# Substitutions at an antibody interface with a bacterial HMA domain

A cysteine in the loop just before a helix is the most distinctive residue of this site. It belongs to the target, a bacterial HMA (heavy-metal-associated) domain-containing protein, and the binder was an antibody Fv.

Target sequence: MNTVDLDVQGMSCGSCIAKVTDALKELPGVDAVEVHLATGRVQVRGNFDQGNDPLLSTLQQAGYPARLASGDTLSSQSTEGGGRSCCSRNS

Starting Fv: VH: QVQLPESGPRLVKPSETLSLTCSVSGESINNIFLDWTWIRQHPGKGLEWIGNIDPHGGTDYSPSLKTRLTISIDTSKNQFYLRLNSATAADTAVYYCARMEYGWDEDGTFYSRIDVWGQGTTVTVSS VL: DIVMTQSPLSLPVTPGEPASISCRSSQSLRYRAGYRRLDWYLQKPGQSPQLLIYLASKRFSGVPDRFSGSGSGTYFTLKISRVEAEDVGVYYCMQSILGLSTFGQGTKVEIK

Folding the sequences together gives this model.
């Protein structure tokens, strides 16, 4: 049972939280997802035998660019990716 | 109390655009934990979800309607809208606007639920 | 696309007796004990739908405790411990996943 902290861009509303949570929970090995909207942090608990890349790729496919969080703040490197400044939605 | 009256033409001719307005009263439409929803019900049939819009204009559409469907929002008027192009008799239904609320239950579990519904408006598509 | 399949589609009941409605999702998701985002709605005759249950088992404000929900993953159940005359109407399950919402076909509950 491991915990992975992610910095996720583009989460600005409740529908975004729902989509991020749903996308991560579809992955094998994911037990729990906790979203911290104010910081853009997502904590994922589970078993990640295949590494962390599936977490990042599923969020990117859902329109939420993400990266592994460090122990230090990355606010100077936190920029919006190719996504929108608000929630990503299907069109 | 929050109310979601639907309005618009009750009769639409085939091939024309079905257009409805939902006028939200009792709260601001501009709330990041609320989506604004259209749902319809064909005569004698069940509920069909049409689509959602968030306060920033992001939309999710039913795949079966997506090619004809536009949902839009005007936060300054506290209204959101449905446009369904190229109407046919199959679009005859009662149309509801509704509120989808996002939040966390007391055990910290994230939820989505439709907690407020309009009274519905009947739209008939006929020549 | 998610397909939500309800059973039965018609449920004649005798007041005072229990009733049970099932809802099955075509969505093939991996589920944990806490992943239960499934709602139940009731549409009484001549009325708009109203929320009964969310998160599979949580009663919405004002809903009587004779209504209970259970299930997780792809199979969910709504139970009414003792049906009352005011419980007649059409019951719908609904699931929202990745921004797409789908209602079941409805179960018409009526007094026989």
């Amino acid at each position: 049972m491991n915990t992975v902290d992610l910095d996720v861009q583009g989460m600005s509303c409740g529908s975004c939280i729902a989509k991020v949570t749903d996308a991560l929970k579809e992955l094998p090995g994911v037990d729990a997802v906790e979203v911290h909207l104010a910081t853009g942090r997502v904590q994922v608990r589970g078993n990640f035998d295949q590494g962390n890349d599936p977490l990042l790729s599923t969020l990117q496919q859902a329109g939420y660019p993400a990266r592994l969080a460090s122990g230090d703040t990355l606010s100077s490197q936190s920029t919006e990716g190719g996504g929108r400044s608000c929630c990503s939605r299907n069109s | 109390q929050v109310q979601l009256p639907e309005s618009g033409p009750r009769l639409v001719k085939p091939s024309e655009t079905l257009s409805l307005t939902c006028s939200v009263s009792g709260e601001s439409i501009n709330n990041i934990f609320l989506d604004w929803t259209w749902i319809r019900q064909h005569p004698g049939k069940g509920l069909e979800w049409i689509g959602n819009i968030d306060p920033h204009g992001g939309t999710d559409y039913s795949p079966s309607l997506k090619t004809r469907l536009t949902i839009s929002i005007d936060t300054s008027k506290n209204q959101f809208y449905l446009r369904l192009n190229s109407a046919t008799a199959a679009d005859t239904a009662v149309y509801y606007c509704a509120r989808m609320e996002y939040g966390w239950d007391e055990d910290g579990t994230f939820y989505s639920r439709i907690d407020v519904w309009g009274q519905g408006t009947t739209v008939t598509v006929s020549s | 696309d998610i397909v939500m399949t309800q059973s039965p589609l018609s449920l004649p009941v005798t007041p005072g007796e229990p009733a049970s409605i099932s809802c099955r999702s075509s969505q093939s998701l991996r589920y944990r004990a806490g992943y239960r985002r499934l709602d139940w709605y009731l549409q009484k005759p001549g009325q708009s739908p109203q929320l009964l249950i969310y998160l599979a088992s949580k009663r919405f404000s004002g809903v009587p405790d004779r209504f209970s929900g259970s299930g997780s993953g792809t199979y969910f159940t709504l139970k009414i411990s003792r049906v009352e005359a005011e419980d007649v109407g059409v019951y719908y399950c609904m699931q929202s996943i990745l921004g797409l919402s789908t209602f079941g076909q409805g179960t018409k509950v009526e007094i026989k």

Every structure and outcome here was predicted, and none rests on a binding measurement. Residues are numbered sequentially along each chain, not by an antibody convention. Each design was built from and compared with the template, meaning the best design up to that point.

## Design 1

Heavy-chain Tyr102Thr was paired with light-chain Tyr35Glu. Tyr102, in CDR-H3, lay against target Gly14, Ser15 and Ala18, while Tyr35, in CDR-L1, grazed target Asp22.

The pair was predicted to destabilize the complex severely, and no reliable binding mode emerged. Threonine probably could not cover the flat helical patch as a ring did, and glutamate may have repelled Asp22.

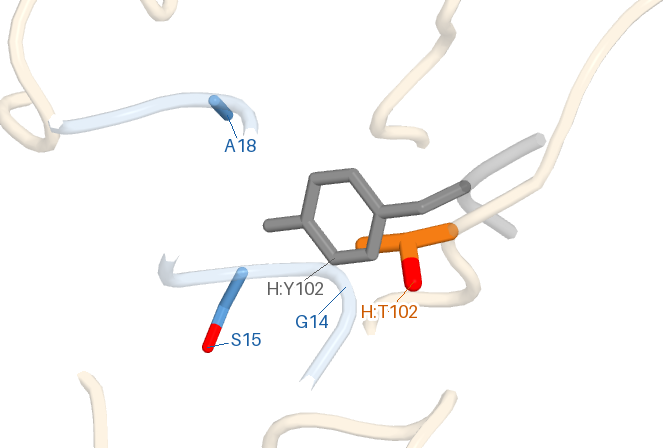
Heavy-chain Tyr102Thr beside target Gly14, Ser15 and Ala18, with the old side chain gray, the new one orange and target residues blue. These views use one predicted model apiece and draw its polar contacts as dashes; the description keeps to bonds found in a majority of the models.

## Design 2

The heavy chain received Asp60Glu, Trp104Pro and Phe110Leu. Asp60, in CDR-H2, formed a salt bridge with target Lys19 and a hydrogen bond to the Asn90 backbone. In CDR-H3, Trp104 touched target Ile17, and Phe110 covered Gly14, Ile17 and Ala18.

The computed effect was strongly unfavorable, with no dependable placement of the Fv. Glutamate kept the charge, so lost aromatic packing or proline's constraint on the loop seemed likelier causes.

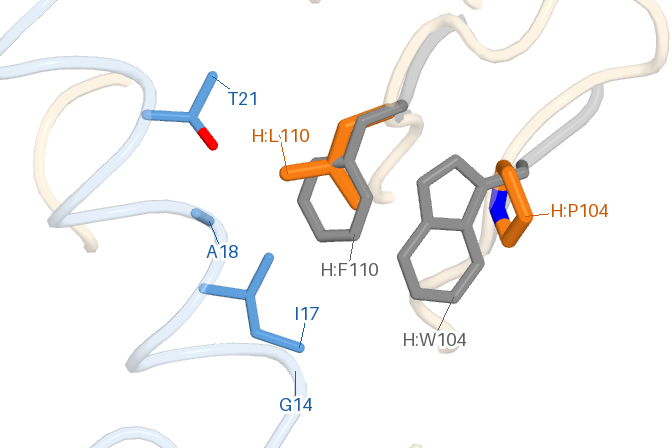
Heavy-chain Phe110Leu and Trp104Pro with target Gly14, Ile17, Ala18 and Thr21.

## Design 3

Heavy-chain Asp60Leu, Tyr102Thr and Phe110Ile replaced the partner of target Lys19 and both rings over target Gly14 and Ala18.

A large destabilization was predicted, and the binding mode was uncertain. Leucine cannot form a salt bridge, and the branched replacements offer less flat surface than rings; any of these losses could have mattered.

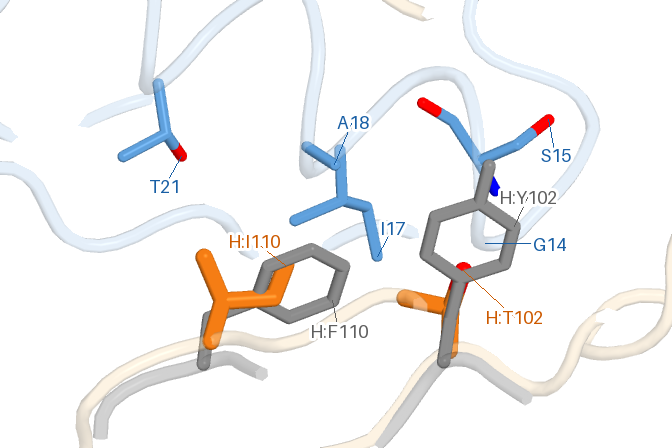
Heavy-chain Phe110Ile and Tyr102Thr with target Gly14, Ser15, Ile17, Ala18 and Thr21.

## Design 4

Heavy-chain Asp35Arg, at a CDR-H1 position marginally touching target Ser15, accompanied Tyr102Thr at the neighboring helical patch.

This combination was computed to be highly unfavorable and gave no trustworthy complex. Tyr102Thr recurred as a suspect, although a bulky, oppositely charged residue at 35 could also have been disruptive.

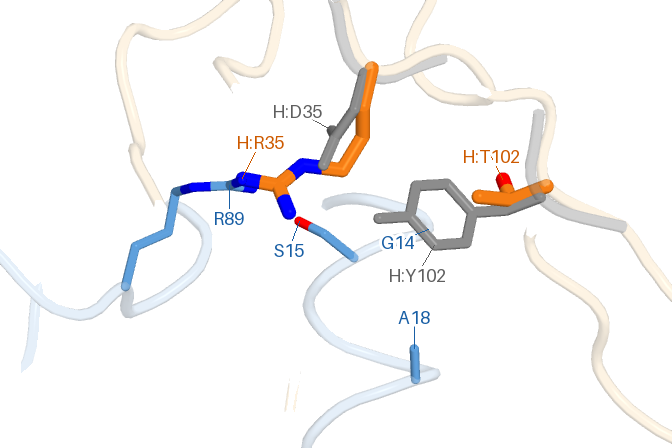
Heavy-chain Tyr102Thr and Asp35Arg with target Gly14, Ser15, Ala18 and Arg89.

## Design 5

Light-chain Leu29Arg and Tyr31Asn altered CDR-L1. Leu29 rested against target Glu26, whereas Tyr31 had no persistent contact.

The substitutions were predicted to stabilize the complex, and this design became the template. Arg29 kept the packing and added a salt bridge to Glu26; Asn31 made no consistent contact. Charge pairing was a plausible explanation, but the two substitutions had not been separated.

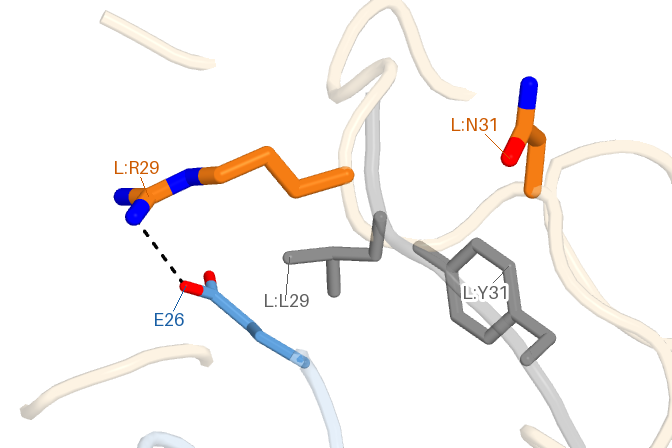
Light-chain Tyr31Asn and Leu29Arg with target Glu26.

## Design 6

Heavy-chain Tyr102Asn was combined with light-chain Arg29Asn and Ile97Lys. Tyr102 covered target Gly14, Ser15 and Ala18, Arg29 paired with Glu26, and Ile97, in CDR-L3, brushed Asp22.

The complex was predicted to be greatly destabilized, and its geometry was unresolved. Lysine might have complemented Asp22, but any such benefit was apparently outweighed, perhaps by loss of the ring.

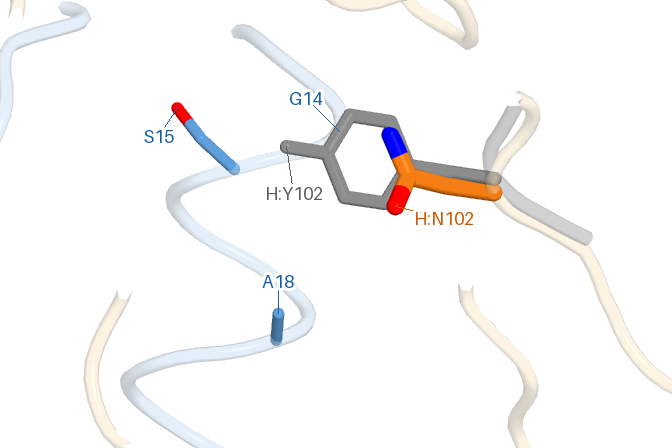
Heavy-chain Tyr102Asn with target Gly14, Ser15 and Ala18.

## Design 7

Light-chain Arg29Asn was tested alone, replacing the residue that lay against target Glu26 and formed a salt bridge with it.

Predicted stability was essentially unchanged, and the template was retained. Asn29 had no lasting target contact, so the salt bridge appeared dispensable. The gain in design 5 may instead have come from removing Leu29 or from Tyr31Asn, and the loss in design 6 probably came from its other substitutions.

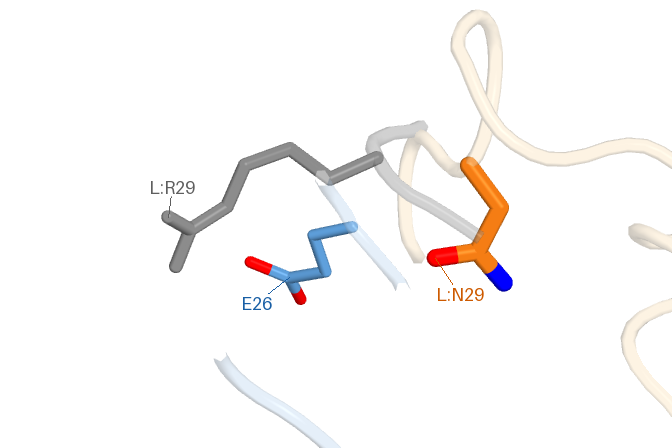
Light-chain Arg29Asn with target Glu26.

## Design 8

Heavy-chain Phe33Tyr joined light-chain Arg32Ser and Leu98Tyr. Phe33 touched target Leu37, and Arg32 hydrogen-bonded to the backbone of target Lys25 and Leu27. Leu98 contacted target Lys19, Asp22 and Ala23, with a backbone hydrogen bond to Asp22.

The set was computed to be about neutral and was not adopted. Tyr33 still met Leu37, while Ser32 only skimmed Lys25 and Glu26. Tyr98 kept the backbone bond, lay against Asp22 and Glu26, and hydrogen-bonded to Glu26; light-chain Ile97 also settled against Asp22. Gains and losses may have cancelled.

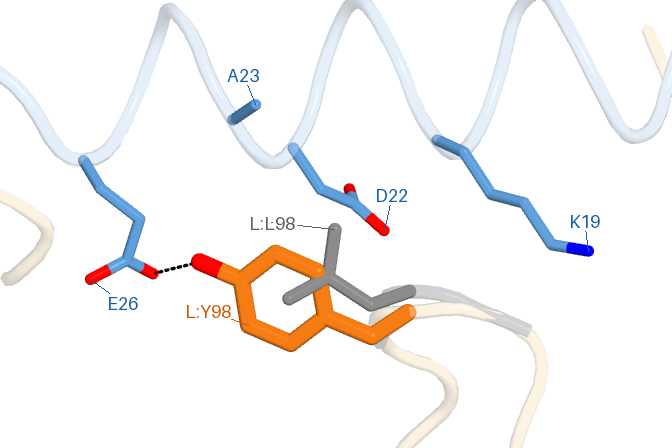
Light-chain Leu98Tyr with target Lys19, Asp22, Ala23 and Glu26.

## Design 9

The heavy chain took Gly58Asn, Tyr102Ser and Trp104Phe. Gly58, in CDR-H2, lightly touched Arg84 and Cys87 in the target's tail; Tyr102 and Trp104 together covered target Gly14, Ser15, Ile17 and Ala18.

These substitutions were predicted to be strongly destabilizing, leaving no credible arrangement. Smaller CDR-H3 side chains probably covered the helix poorly, and replacing glycine may have strained CDR-H2.

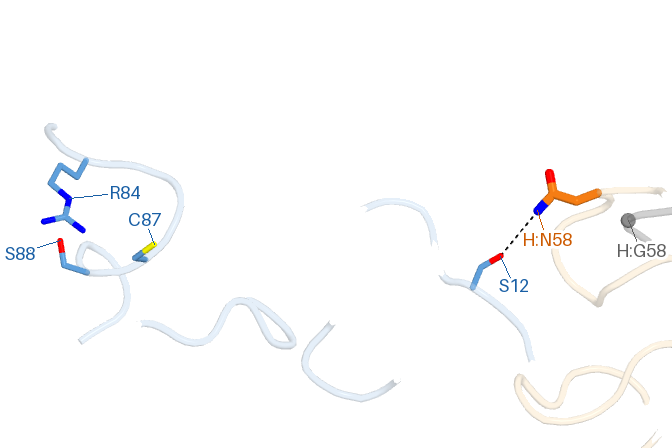
Heavy-chain Gly58Asn with target Ser12, Arg84, Cys87 and Ser88.

## Design 10

Heavy-chain Gly58Ser and Phe110Arg were introduced with light-chain Leu98Glu. Gly58 bordered the target's tail, Phe110 lay on target Ile17 and Ala18, and Leu98 met Lys19, Asp22 and Ala23.

The result was computed to be very unfavorable, and the Fv could not be placed reliably. Arginine would have put a charge on a nonpolar patch, a plausible but unisolated cause.

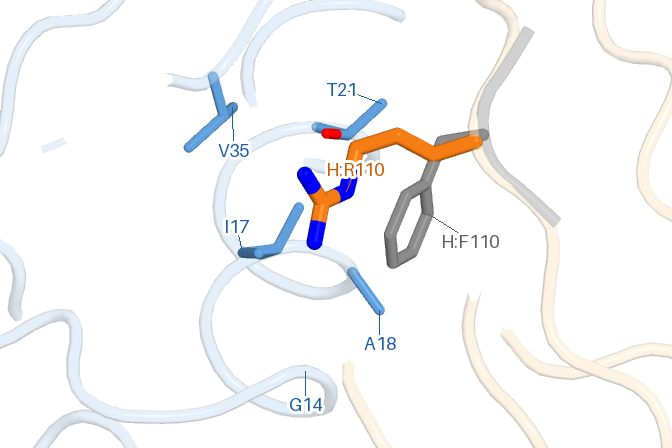
Heavy-chain Phe110Arg with target Gly14, Ile17, Ala18, Thr21 and Val35.

## Design 11

The light chain received Gly34Ala, Ile97Asp and Leu98Gly. Gly34 had no regular target contact, Ile97 grazed target Asp22, and Leu98 lay against Lys19, Asp22 and Ala23 while bonding to Asp22 through its backbone.

Together they were computed to be favorable, giving a new template. Gly98 kept only the backbone bond, Ala34 made no steady contact, and Asp97 brought a like charge near Asp22. Light-chain Arg29 lost its packing against Glu26, but neighboring Arg30 gained a backbone hydrogen bond to Glu26 and contact with target Pro28. Removing bulk may have let the light chain reseat, although the local contacts alone did not explain the gain.

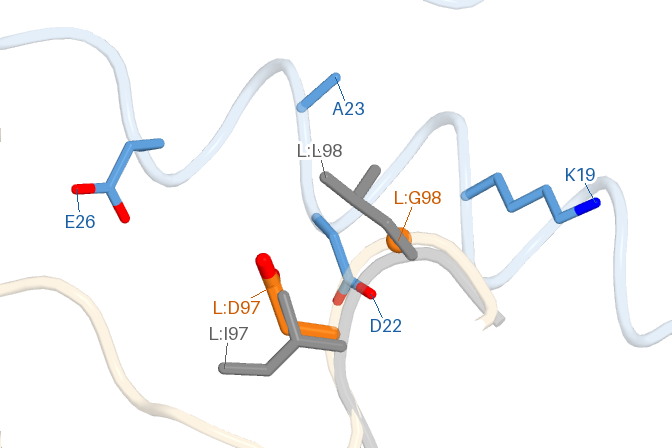
Light-chain Leu98Gly and Ile97Asp with target Lys19, Asp22, Ala23 and Glu26.

## Design 12

Heavy-chain Phe110Ile was combined with light-chain Arg29Asn and Leu100Lys. Phe110 covered target Gly14, Ile17 and Ala18, Arg29 now only brushed Glu26, and Leu100 had no stable contact.

This design was predicted to destabilize the complex. Ile110 kept Ile17 and Ala18 but exchanged Gly14 for Thr21, and neither new light-chain residue engaged the target. Light-chain Arg30 lost its contacts with Glu26 and Pro28, while Asp97 approached the like-charged Glu26. Poorer fit in either chain could have been responsible.

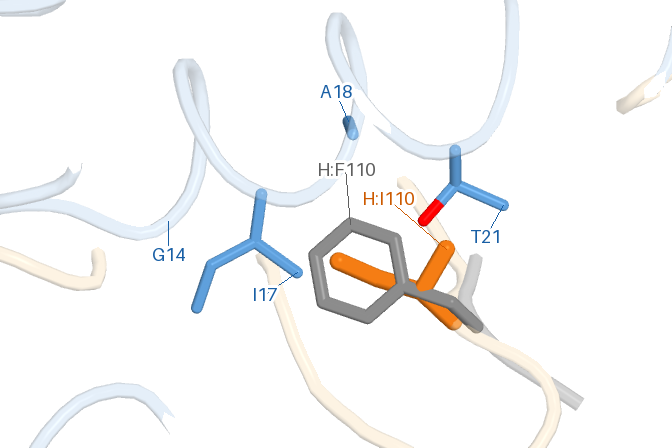
Heavy-chain Phe110Ile with target Gly14, Ile17, Ala18 and Thr21.

## Design 13

Heavy-chain Thr109Leu changed a single CDR-H3 residue that made glancing contact with target Lys25.

Stabilization of the complex was predicted, and the substitution entered the template. Leu109 itself had no persistent target contact, but light-chain Ala34 now rested against Lys25, and Asp97 against Asp22. The benefit was probably indirect, perhaps through adjusted packing between the antibody's loops.

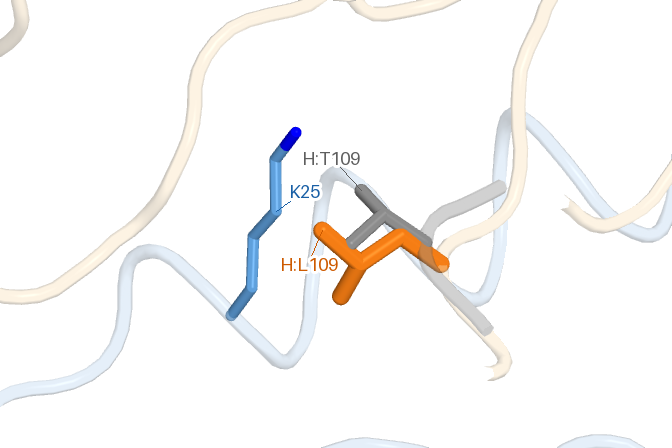
Heavy-chain Thr109Leu with target Lys25.

## Design 14

Heavy-chain Ile32Gly accompanied light-chain Arg29Phe and Phe60Ala. Ile32, in CDR-H1, lay against target Cys13 and shared a backbone hydrogen bond with Gly14. Arg29 again paired with Glu26, and Phe60 had no consistent target contact.

The computed outcome was markedly unfavorable. Gly32 kept the hydrogen bond but lost Cys13, and neither Phe29 nor Ala60 held the target. Although heavy-chain His56 gained target Cys87, Phe110 lost Gly14. Light-chain Arg30 lost its bond to Glu26, Asn31 lost packing against Leu27, and Asp97 neared Glu26. Uncovering Cys13 may have contributed to this widespread loosening.

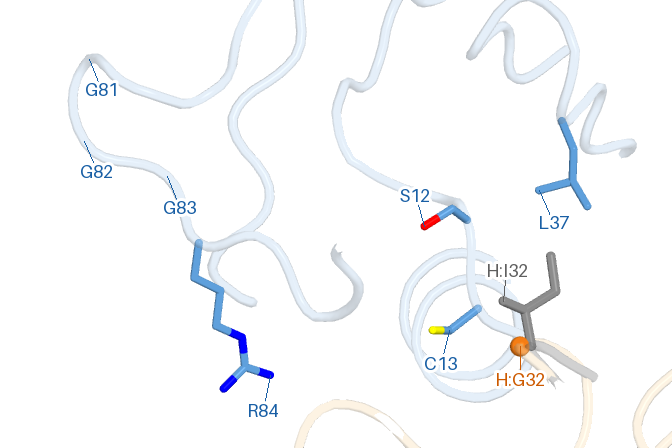
Heavy-chain Ile32Gly with target Ser12, Cys13, Leu37 and Arg84.

## Design 15

Heavy-chain Tyr102Trp was paired with light-chain Asn31Phe. Tyr102 covered target Gly14, Ser15 and Ala18. In this template, Asn31 hydrogen-bonded to the backbone of target Lys25, Leu27 and Val30 and nestled against Glu26, Leu27 and Pro28.

Severe destabilization was predicted, with no well-defined complex. Phenylalanine's side chain cannot form those hydrogen bonds, and tryptophan may have been too large for the tyrosine's place.

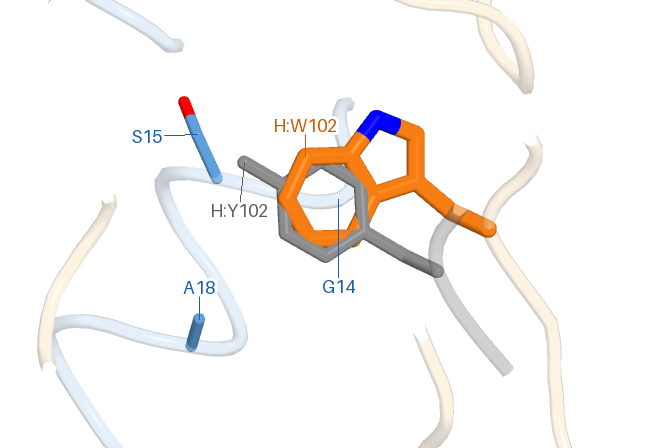
Heavy-chain Tyr102Trp with target Gly14, Ser15 and Ala18.

## Design 16

Heavy-chain Gly58Val came with the light-chain reversion Gly98Leu. Gly58 skimmed target Ser88, and Gly98 bonded through its backbone to Asp22.

The pair was computed to be strongly unfavorable. Val58 made no lasting contact. Leu98 kept the bond and regained packing against Asp22 and Ala23, but light-chain Asp97 lost its packing against Asp22. Because earlier templates had accommodated leucine, and tyrosine had also fitted, bulk at 98 was not a sufficient explanation; valine may have distorted CDR-H2.

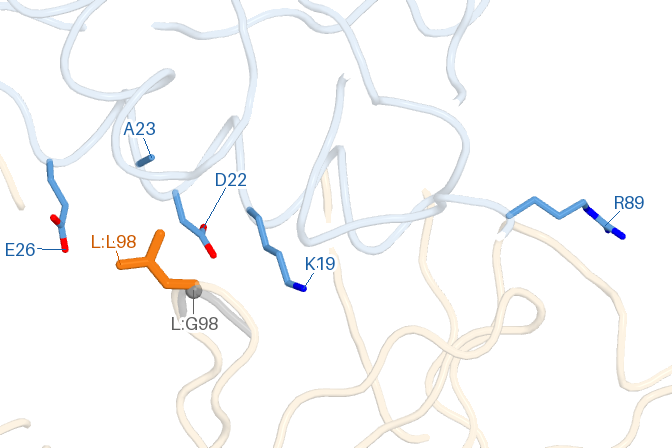
Light-chain Gly98Leu with target Lys19, Asp22, Ala23 and Glu26.

## Design 17

Heavy-chain Gly58Leu and Tyr102Arg were combined with light-chain Arg37Leu. Gly58 bordered target Ser88, and Tyr102 covered Gly14, Ser15 and Ala18. Arg37 formed a salt bridge with target Asp22, close to the like-charged Lys25.

The substitutions were predicted to destabilize the complex greatly, and no convincing binding mode remained. Any relief of repulsion from Lys25 was probably outweighed by losing the salt bridge, the ring or the glycine.

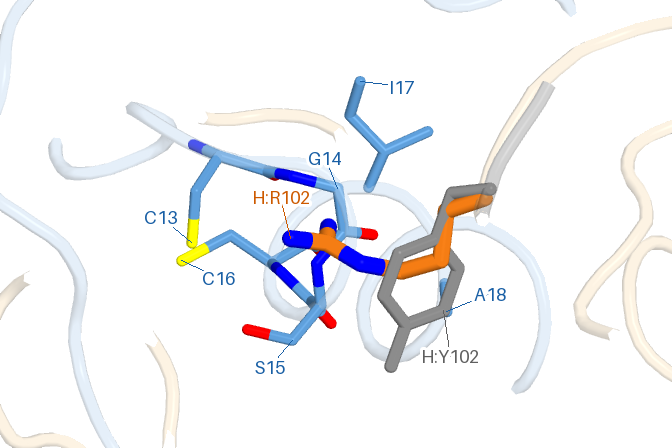
Heavy-chain Tyr102Arg with target Cys13, Gly14, Ser15, Ile17 and Ala18.

## What the predictions favored

Design 13 was the best overall, with a confidently modelled interface and far greater predicted stability than the start. It carried heavy-chain Thr109Leu and light-chain Leu29Arg, Tyr31Asn, Gly34Ala, Ile97Asp and Leu98Gly.

Final Fv: VH: QVQLPESGPRLVKPSETLSLTCSVSGESINNIFLDWTWIRQHPGKGLEWIGNIDPHGGTDYSPSLKTRLTISIDTSKNQFYLRLNSATAADTAVYYCARMEYGWDEDGLFYSRIDVWGQGTTVTVSS VL: DIVMTQSPLSLPVTPGEPASISCRSSQSRRNRAAYRRLDWYLQKPGQSPQLLIYLASKRFSGVPDRFSGSGSGTYFTLKISRVEAEDVGVYYCMQSDGGLSTFGQGTKVEIK

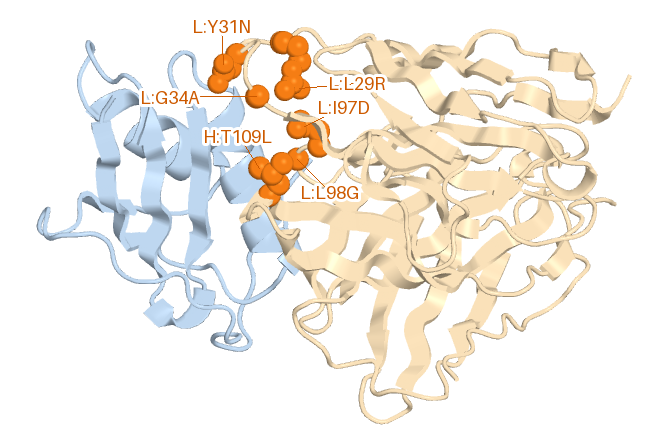
The final complex, with the target pale blue, the binder pale orange and side chains that differ from the start as orange spheres.

Around the start of the target helix, the predictions favored nonpolar cover from the heavy chain: Ile32 on Cys13, Phe33 on Leu37, Tyr102 over Gly14, Ser15 and Ala18, and Trp104 and Phe110 against Ile17. Small target side chains probably left room for flat rings.

Farther along, they favored polar partners: heavy-chain Asp60 for target Lys19, light-chain Arg37 and the Gly98 backbone for Asp22, and a small hydrogen-bonding residue, light-chain Asn31, for the backbone at the helix end. The salt bridge from light-chain Arg29 to Glu26 appeared optional, whereas leucine at heavy-chain 109 helped without steady target contact.

The substitutions to avoid were those replacing heavy-chain Tyr102, Phe110 or Gly58. Every design that did so was computed to be unfavorable, though always with other substitutions present, so the individual costs remained uncertain.